# Side-chain changes in a nanobody designed against a bacterial heme-binding protein

The target was a bacterial heme-binding protein, possibly a single domain of it. The modelled site was largely helical and brought together stretches from near both ends of the chain.

Target sequence: MTEKLSTEIVNGAIEYALTVTKIHYDNKPMSIAICDAQGFLLAFIRKEHVKLLTIELTQHKAYTSARMGCTTRDFLHRLQKENLEINFFADKKFTALPGGIPLINKHNQCIGAVAVGGISSEGDHQVAEMVATHILNSIKE

Starting nanobody sequence: QVQLVESGGALVQPGGSLRLSCAASGFTYRISLARWYRQAPGKEREWVAGMVVPNGLTSYEDSVKGRFTISRDDARNTVYLQMNSLKPEDTAVYYCNVLSARSYWGQGTQVTVSS

Modelled complex:
């Protein structure tokens, strides 16, 4: 039951991400993915001139954050701290590159994830975090 | 009912100044973006200025940088566009746009810069 991530909210989040990147990151080419709590894609858009790597990578960042319930930056820190390899998690779609943010509502439930790719590790994380905050502010409850 | 009402459009001489206002009311959710667009006769609507709310980061279309300033009065829920050093090329209908859960447009206000 994936209530609260309506198409209207998802479309607004895409608009927000593109505008924030224009304003904050000099309109740098980027892509954004939004998925539900199970990691199934709800929306993906890429700007002109994004590197090919970011097309699937951004979707995998969102997927990873939804399945792990944490940011991909935190996932990276965990792998480094515990000396783990990502393939130990037995999911070929996992990535630990920063830019994936889980959507955690005020009831501590994961309702989906958002990810950004193509700016930089810090820029992807920052924009995705801003988008996640925008989405959560748009949800009734 | 969500409403955006622009005002302040006028006829001014080149080099003059105007301040446009966009009063926002009826929003259930926080406004995340405030933007100004303009549309000259026979042309497509173009982005002029934008602000990420609440942190206040702004950006401008190249031809208006240094002349136009977007700002916001949180207490009055109003967005402004201060336009200085106006040129005939700035003649257009100016539209306010805000994003909350979805985006909303105002009706537009006419700015005419002519001798």

All structures and outcomes here were predicted computationally, and none was tested experimentally. Numbering runs sequentially along each chain and follows no antibody scheme.

The starting binder lay against target residues from E8 to H24 and from H134 to K140, using all three complementarity-determining regions (CDRs) and its framework residue W47. Each step was compared with the parent, the best design up to that point.

## 1. Y29L

Binder Y29, in CDR1, rested against target S138 and K140 and was changed to leucine. Of the parent and the Y29L variant, neither was predicted to be the better binder, and the parent was kept.

L29 made no lasting contact, but binder R30, L99 and A101 gained contacts with target N137, E15 and S138, respectively. These may have offset the loss of the ring.

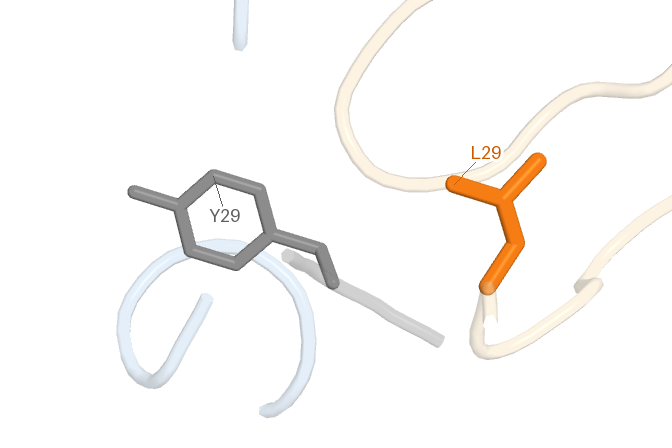
Y29L, with the old binder laid onto the new pose, the old side chain in gray and the new in orange; target residues, otherwise blue, are too distant to be drawn. In every panel, a dashed line is a polar contact in that particular model; the text follows the consensus of the predictions, so the two can differ.

## 2. L99F

Binder L99, in CDR3, sat against target G12, Y16 and H134. Introducing L99F sharply lowered predicted affinity, and the change was dropped.

The variant could not be placed reliably on the target. A plausible reason is that the space over G12, which has no side chain, accommodated leucine but not a larger, rigid ring.

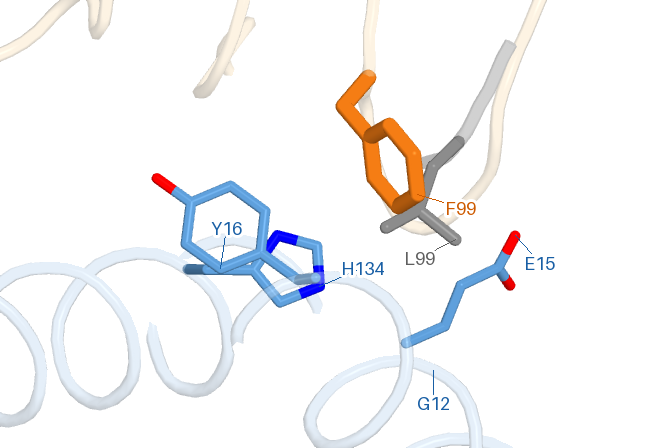
L99F with target G12, E15, Y16 and H134.

## 3. R35S, S100N and S103T

Binder R35, in CDR1, formed a salt bridge with target E15 and a hydrogen bond to T19. In CDR3, S100 grazed target H134 and S138, and S103 grazed E15. For the variant carrying R35S, S100N and S103T, predicted affinity fell far below that of the parent, which was retained.

S35 lost the salt bridge and only brushed T19, while N100 made a backbone hydrogen bond to H134 and T103 a hydrogen bond to E15. Binder L99 also gained target E15, and binder V52 lost target V20. The new bonds apparently did not cover the losses, but no single change could be blamed.

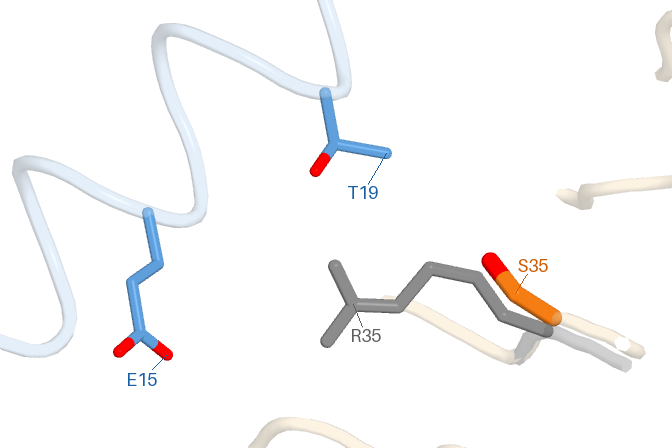
R35S with target E15 and T19.

## 4. S103D

Binder S103, at the edge of contact with target E15, was changed to aspartate. In the prediction, S103D seemed to hurt binding badly, and it was discarded.

The new carboxylate lay close to that of E15, so repulsion between like charges was the likely cause.

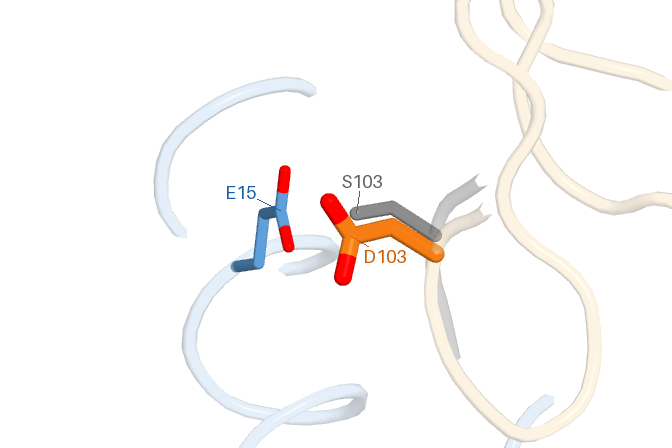
S103D with target E15.

## 5. Y29H, R30K and S32T

In CDR1, binder Y29 touched target S138 and K140, and binder R30 skimmed target N137. Binder S32 lay against target Y16 and H134, hydrogen bonding to the latter. For predicted binding, the combination of Y29H, R30K and S32T was inconsequential, and the parent stood.

H29 and T32 preserved the old contacts. H29 added a hydrogen bond to the backbone of N137, and K30 settled against N137 with a backbone hydrogen bond. Such peripheral bonds may gain little because they replace bonds to water.

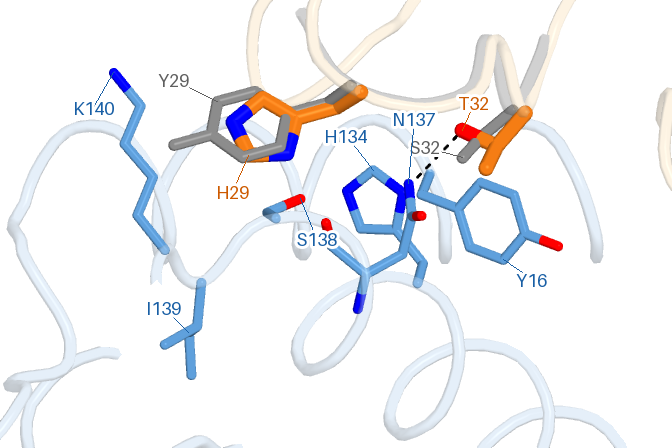
Y29H and S32T with target Y16, H134, N137, S138, I139 and K140.

## 6. P54I

Binder P54, in CDR2, had no persistent contact with the target. With P54I, the complex was predicted to form more readily, and the variant became the parent.

I54 made only glancing contact with target Y16 and M130. A little hydrophobic burial or release of proline's backbone constraint may have helped, although these contacts alone did not explain the gain.

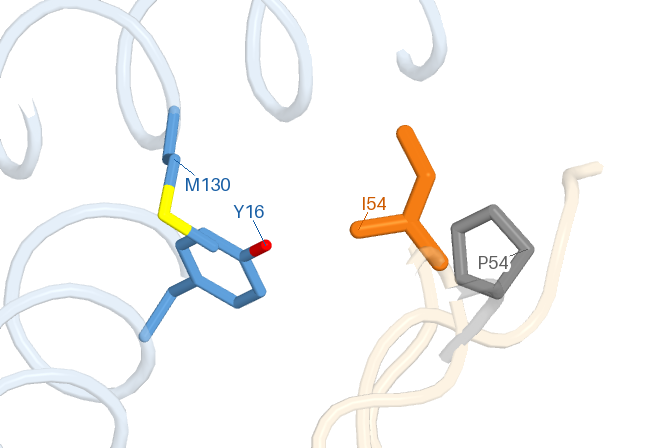
P54I with target Y16 and M130.

## 7. L99Y

Binder L99, seated against target G12, Y16 and H134, was changed to tyrosine. Of the two designs, the parent was by far the better predicted binder and was kept.

As with phenylalanine, no dependable binding arrangement emerged. The shared result suggested that an aromatic ring was too bulky here, with or without a hydroxyl.

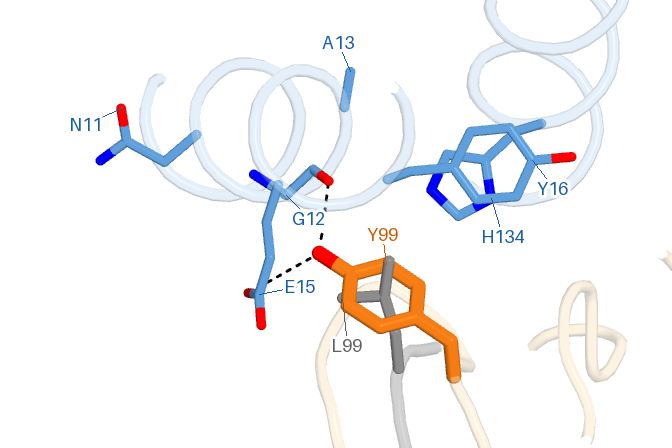
L99Y with target N11, G12, A13, E15, Y16 and H134.

## 8. S59I

Binder S59, in CDR2, lay against target I23. Introducing S59I greatly lowered computed affinity, and the change was not kept.

I59 touched target K22 as well as I23, while binder R35 lost its hydrogen bond to target T19. The larger, branched side chain may have shifted the binder out of its close fit.

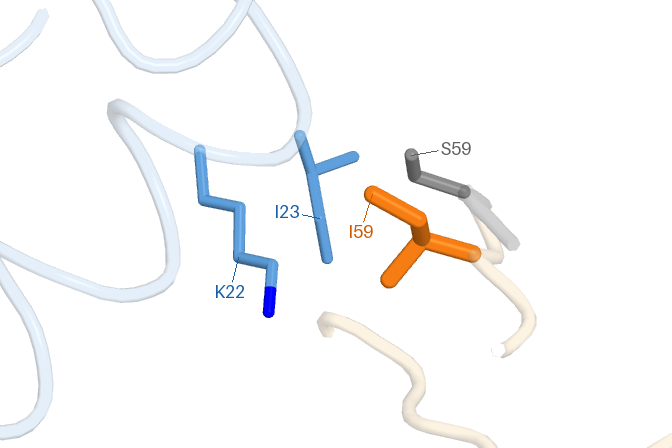
S59I with target K22 and I23.

## 9. L57F

Binder L57, in CDR2, contacted target I23 and H24. For the L57F variant, predicted affinity stayed about level, and the parent was unchanged.

F57 kept H24 but lost I23. Contact between the ring and the histidine may have made up the difference.

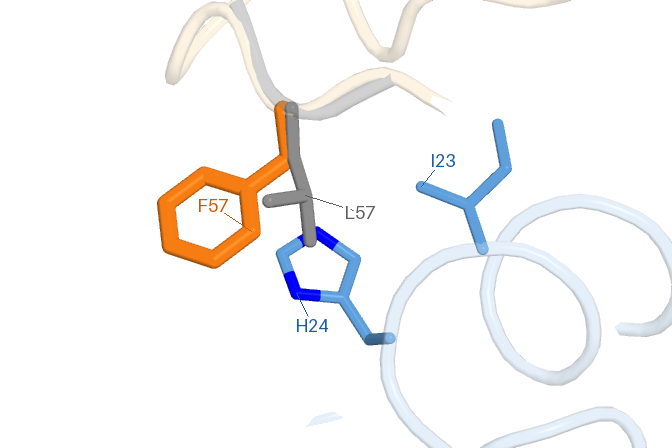
L57F with target I23 and H24.

## 10. N55D

Binder N55, in CDR2, only brushed target H24 and M130. N55D seemed to help binding in the prediction and was carried forward alongside P54I.

D55 formed a hydrogen bond to H24. A carboxylate is a stronger acceptor than an amide, which probably made it the better partner for the histidine.

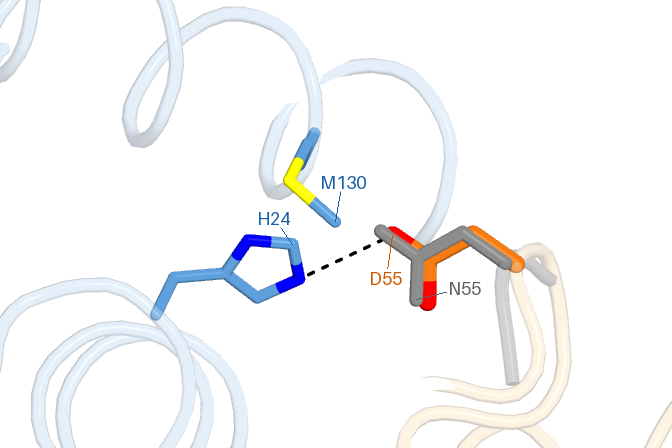
N55D with target H24 and M130.

## 11. D55E

Binder D55, hydrogen bonded to target H24, was lengthened to glutamate. For predicted binding, D55E was harmful, so aspartate stayed.

E55 lost the hydrogen bond and lay against target M130. Binder V52 gained target Y16, while binder L57 lost target I23. Since the charge was unchanged, the extra methylene probably carried the carboxylate away from the position that suited H24.

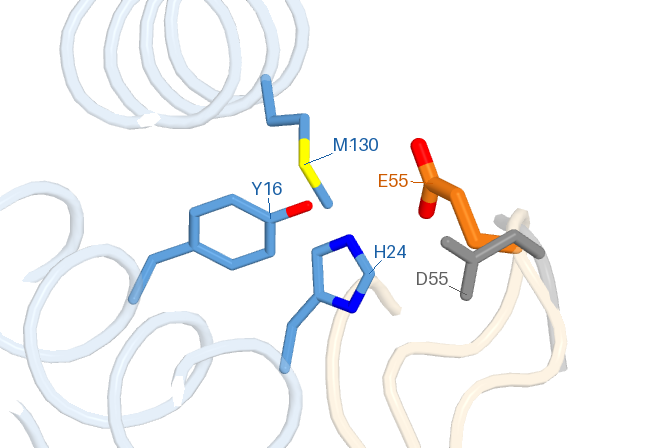
D55E with target Y16, H24 and M130.

## 12. Y29H, L57K and A101V

In the parent, binder Y29 touched target S138, and binder L57 touched target I23 and H24. A101, in CDR3, just reached target E8, I9, G12 and S138. With Y29H, L57K and A101V together, the complex was expected to form more readily, and all three entered the parent.

H29 lay against S138 and K140 and hydrogen bonded to the S138 backbone. K57 kept the leucine's contacts, and V101 sat firmly against E8, I9 and S138. Better filling by valine was a plausible contributor, but no variant isolated it.

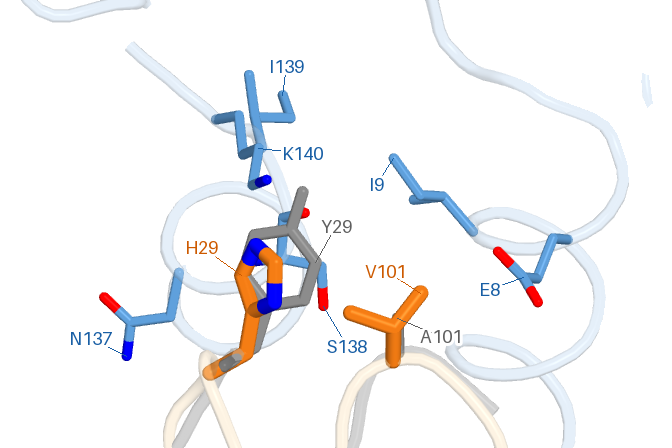
Y29H and A101V with target E8, I9, N137, S138, I139 and K140.

## 13. R35I

Binder R35, which held a salt bridge to target E15 and a hydrogen bond to T19, was changed to isoleucine. Neither the parent nor the variant was clearly the better predicted binder, and arginine was retained.

I35 only grazed T19, but binder S103 gained a hydrogen bond to E15 and binder W47 gained contact with target I23. These may have compensated. The salt bridge thus appeared dispensable in this parent, which cautioned against blaming step 3 on its loss alone.

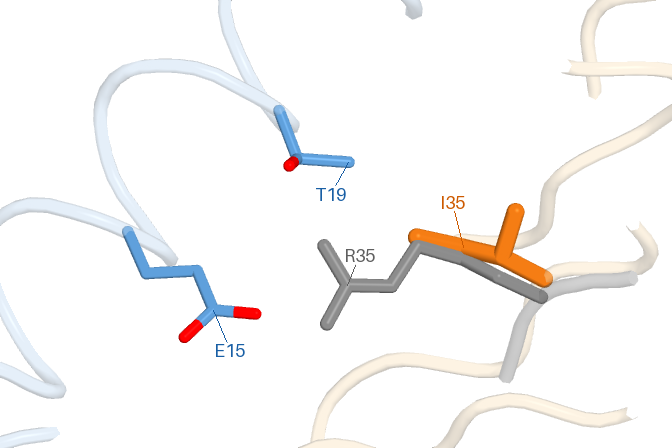
R35I with target E15 and T19.

## 14. V52Y, D55N and R102H

In CDR2, binder V52 rested on target V20 and I23, and binder D55 hydrogen bonded to target H24. R102, in CDR3, formed a salt bridge with target E8. Introducing V52Y, D55N and R102H lowered predicted affinity steeply, and the set was rejected.

The variant's placement was too uncertain to assign contacts. Crowding by tyrosine, reversal of step 10 and loss of the salt bridge were all possible causes and could not be separated.

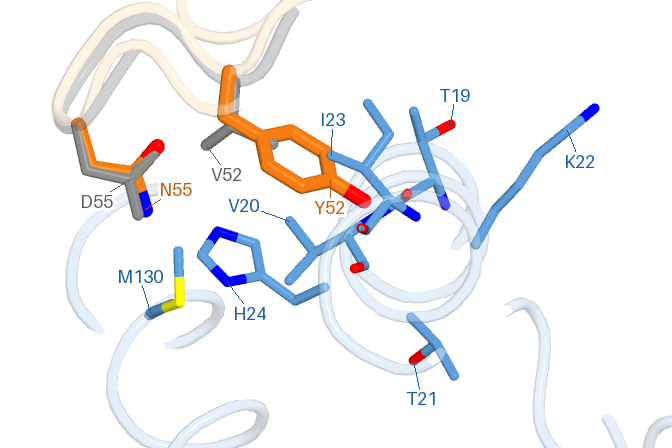
V52Y and D55N, with the variant laid onto the earlier design's pose, beside target T19 through H24 and M130.

## 15. L33I

Binder L33, in CDR1, lay against target Y16 and T19. For the L33I variant, modelled affinity stayed roughly level, and leucine was kept.

I33 held the same contacts, while binder V52 gained target H24 and binder L99 gained target E15. This surface seemed to accept either branching pattern.

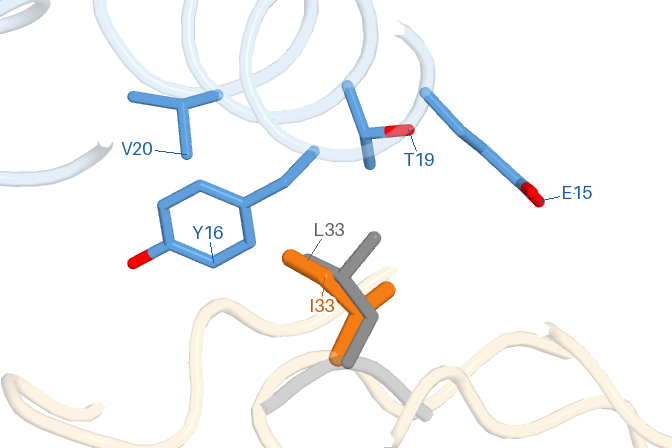
L33I with target E15, Y16, T19 and V20.

## The final design and the target's preferences

The best design came from step 12 and carried Y29H, P54I, N55D, L57K and A101V. It was predicted to bind far better than the starting nanobody, and its interface was modelled with confidence.

Final sequence: QVQLVESGGALVQPGGSLRLSCAASGFTHRISLARWYRQAPGKEREWVAGMVVIDGKTSYEDSVKGRFTISRDDARNTVYLQMNSLKPEDTAVYYCNVLSVRSYWGQGTQVTVSS

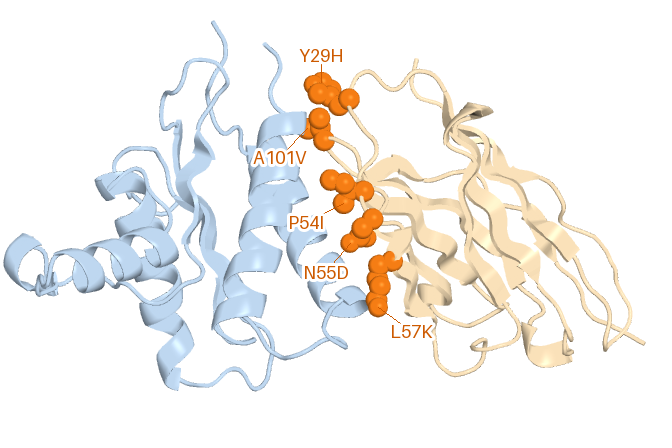
The final complex, with the target in pale blue, the binder in pale orange and the side chains that differ from the start as orange spheres.

The predictions favored an aliphatic center on the binder: L99 against target Y16 and H134, leucine or isoleucine at 33 against target Y16 and T19, and V52 against target V20 and I23. Isoleucine was preferred to proline at 54. V101, against target E8, I9 and S138, was favored as part of a set with H29 and K57, although positions 29 and 57 tolerated varied side chains.

Among polar contacts, the clearest preference was for aspartate at binder 55, facing target H24, over both asparagine and glutamate. Binder S32, W47 and R102 kept their contacts with target H134, K22 and E8, respectively, but none was changed alone. Binder R35 paired with target E15, yet isoleucine there was predicted to serve about as well.

The predictions argued against aromatic rings at binder 99, isoleucine in place of the small serine at 59, and a negative charge at 103 beside target E15. They also disfavored the combinations in steps 3 and 14, without showing which changes were responsible.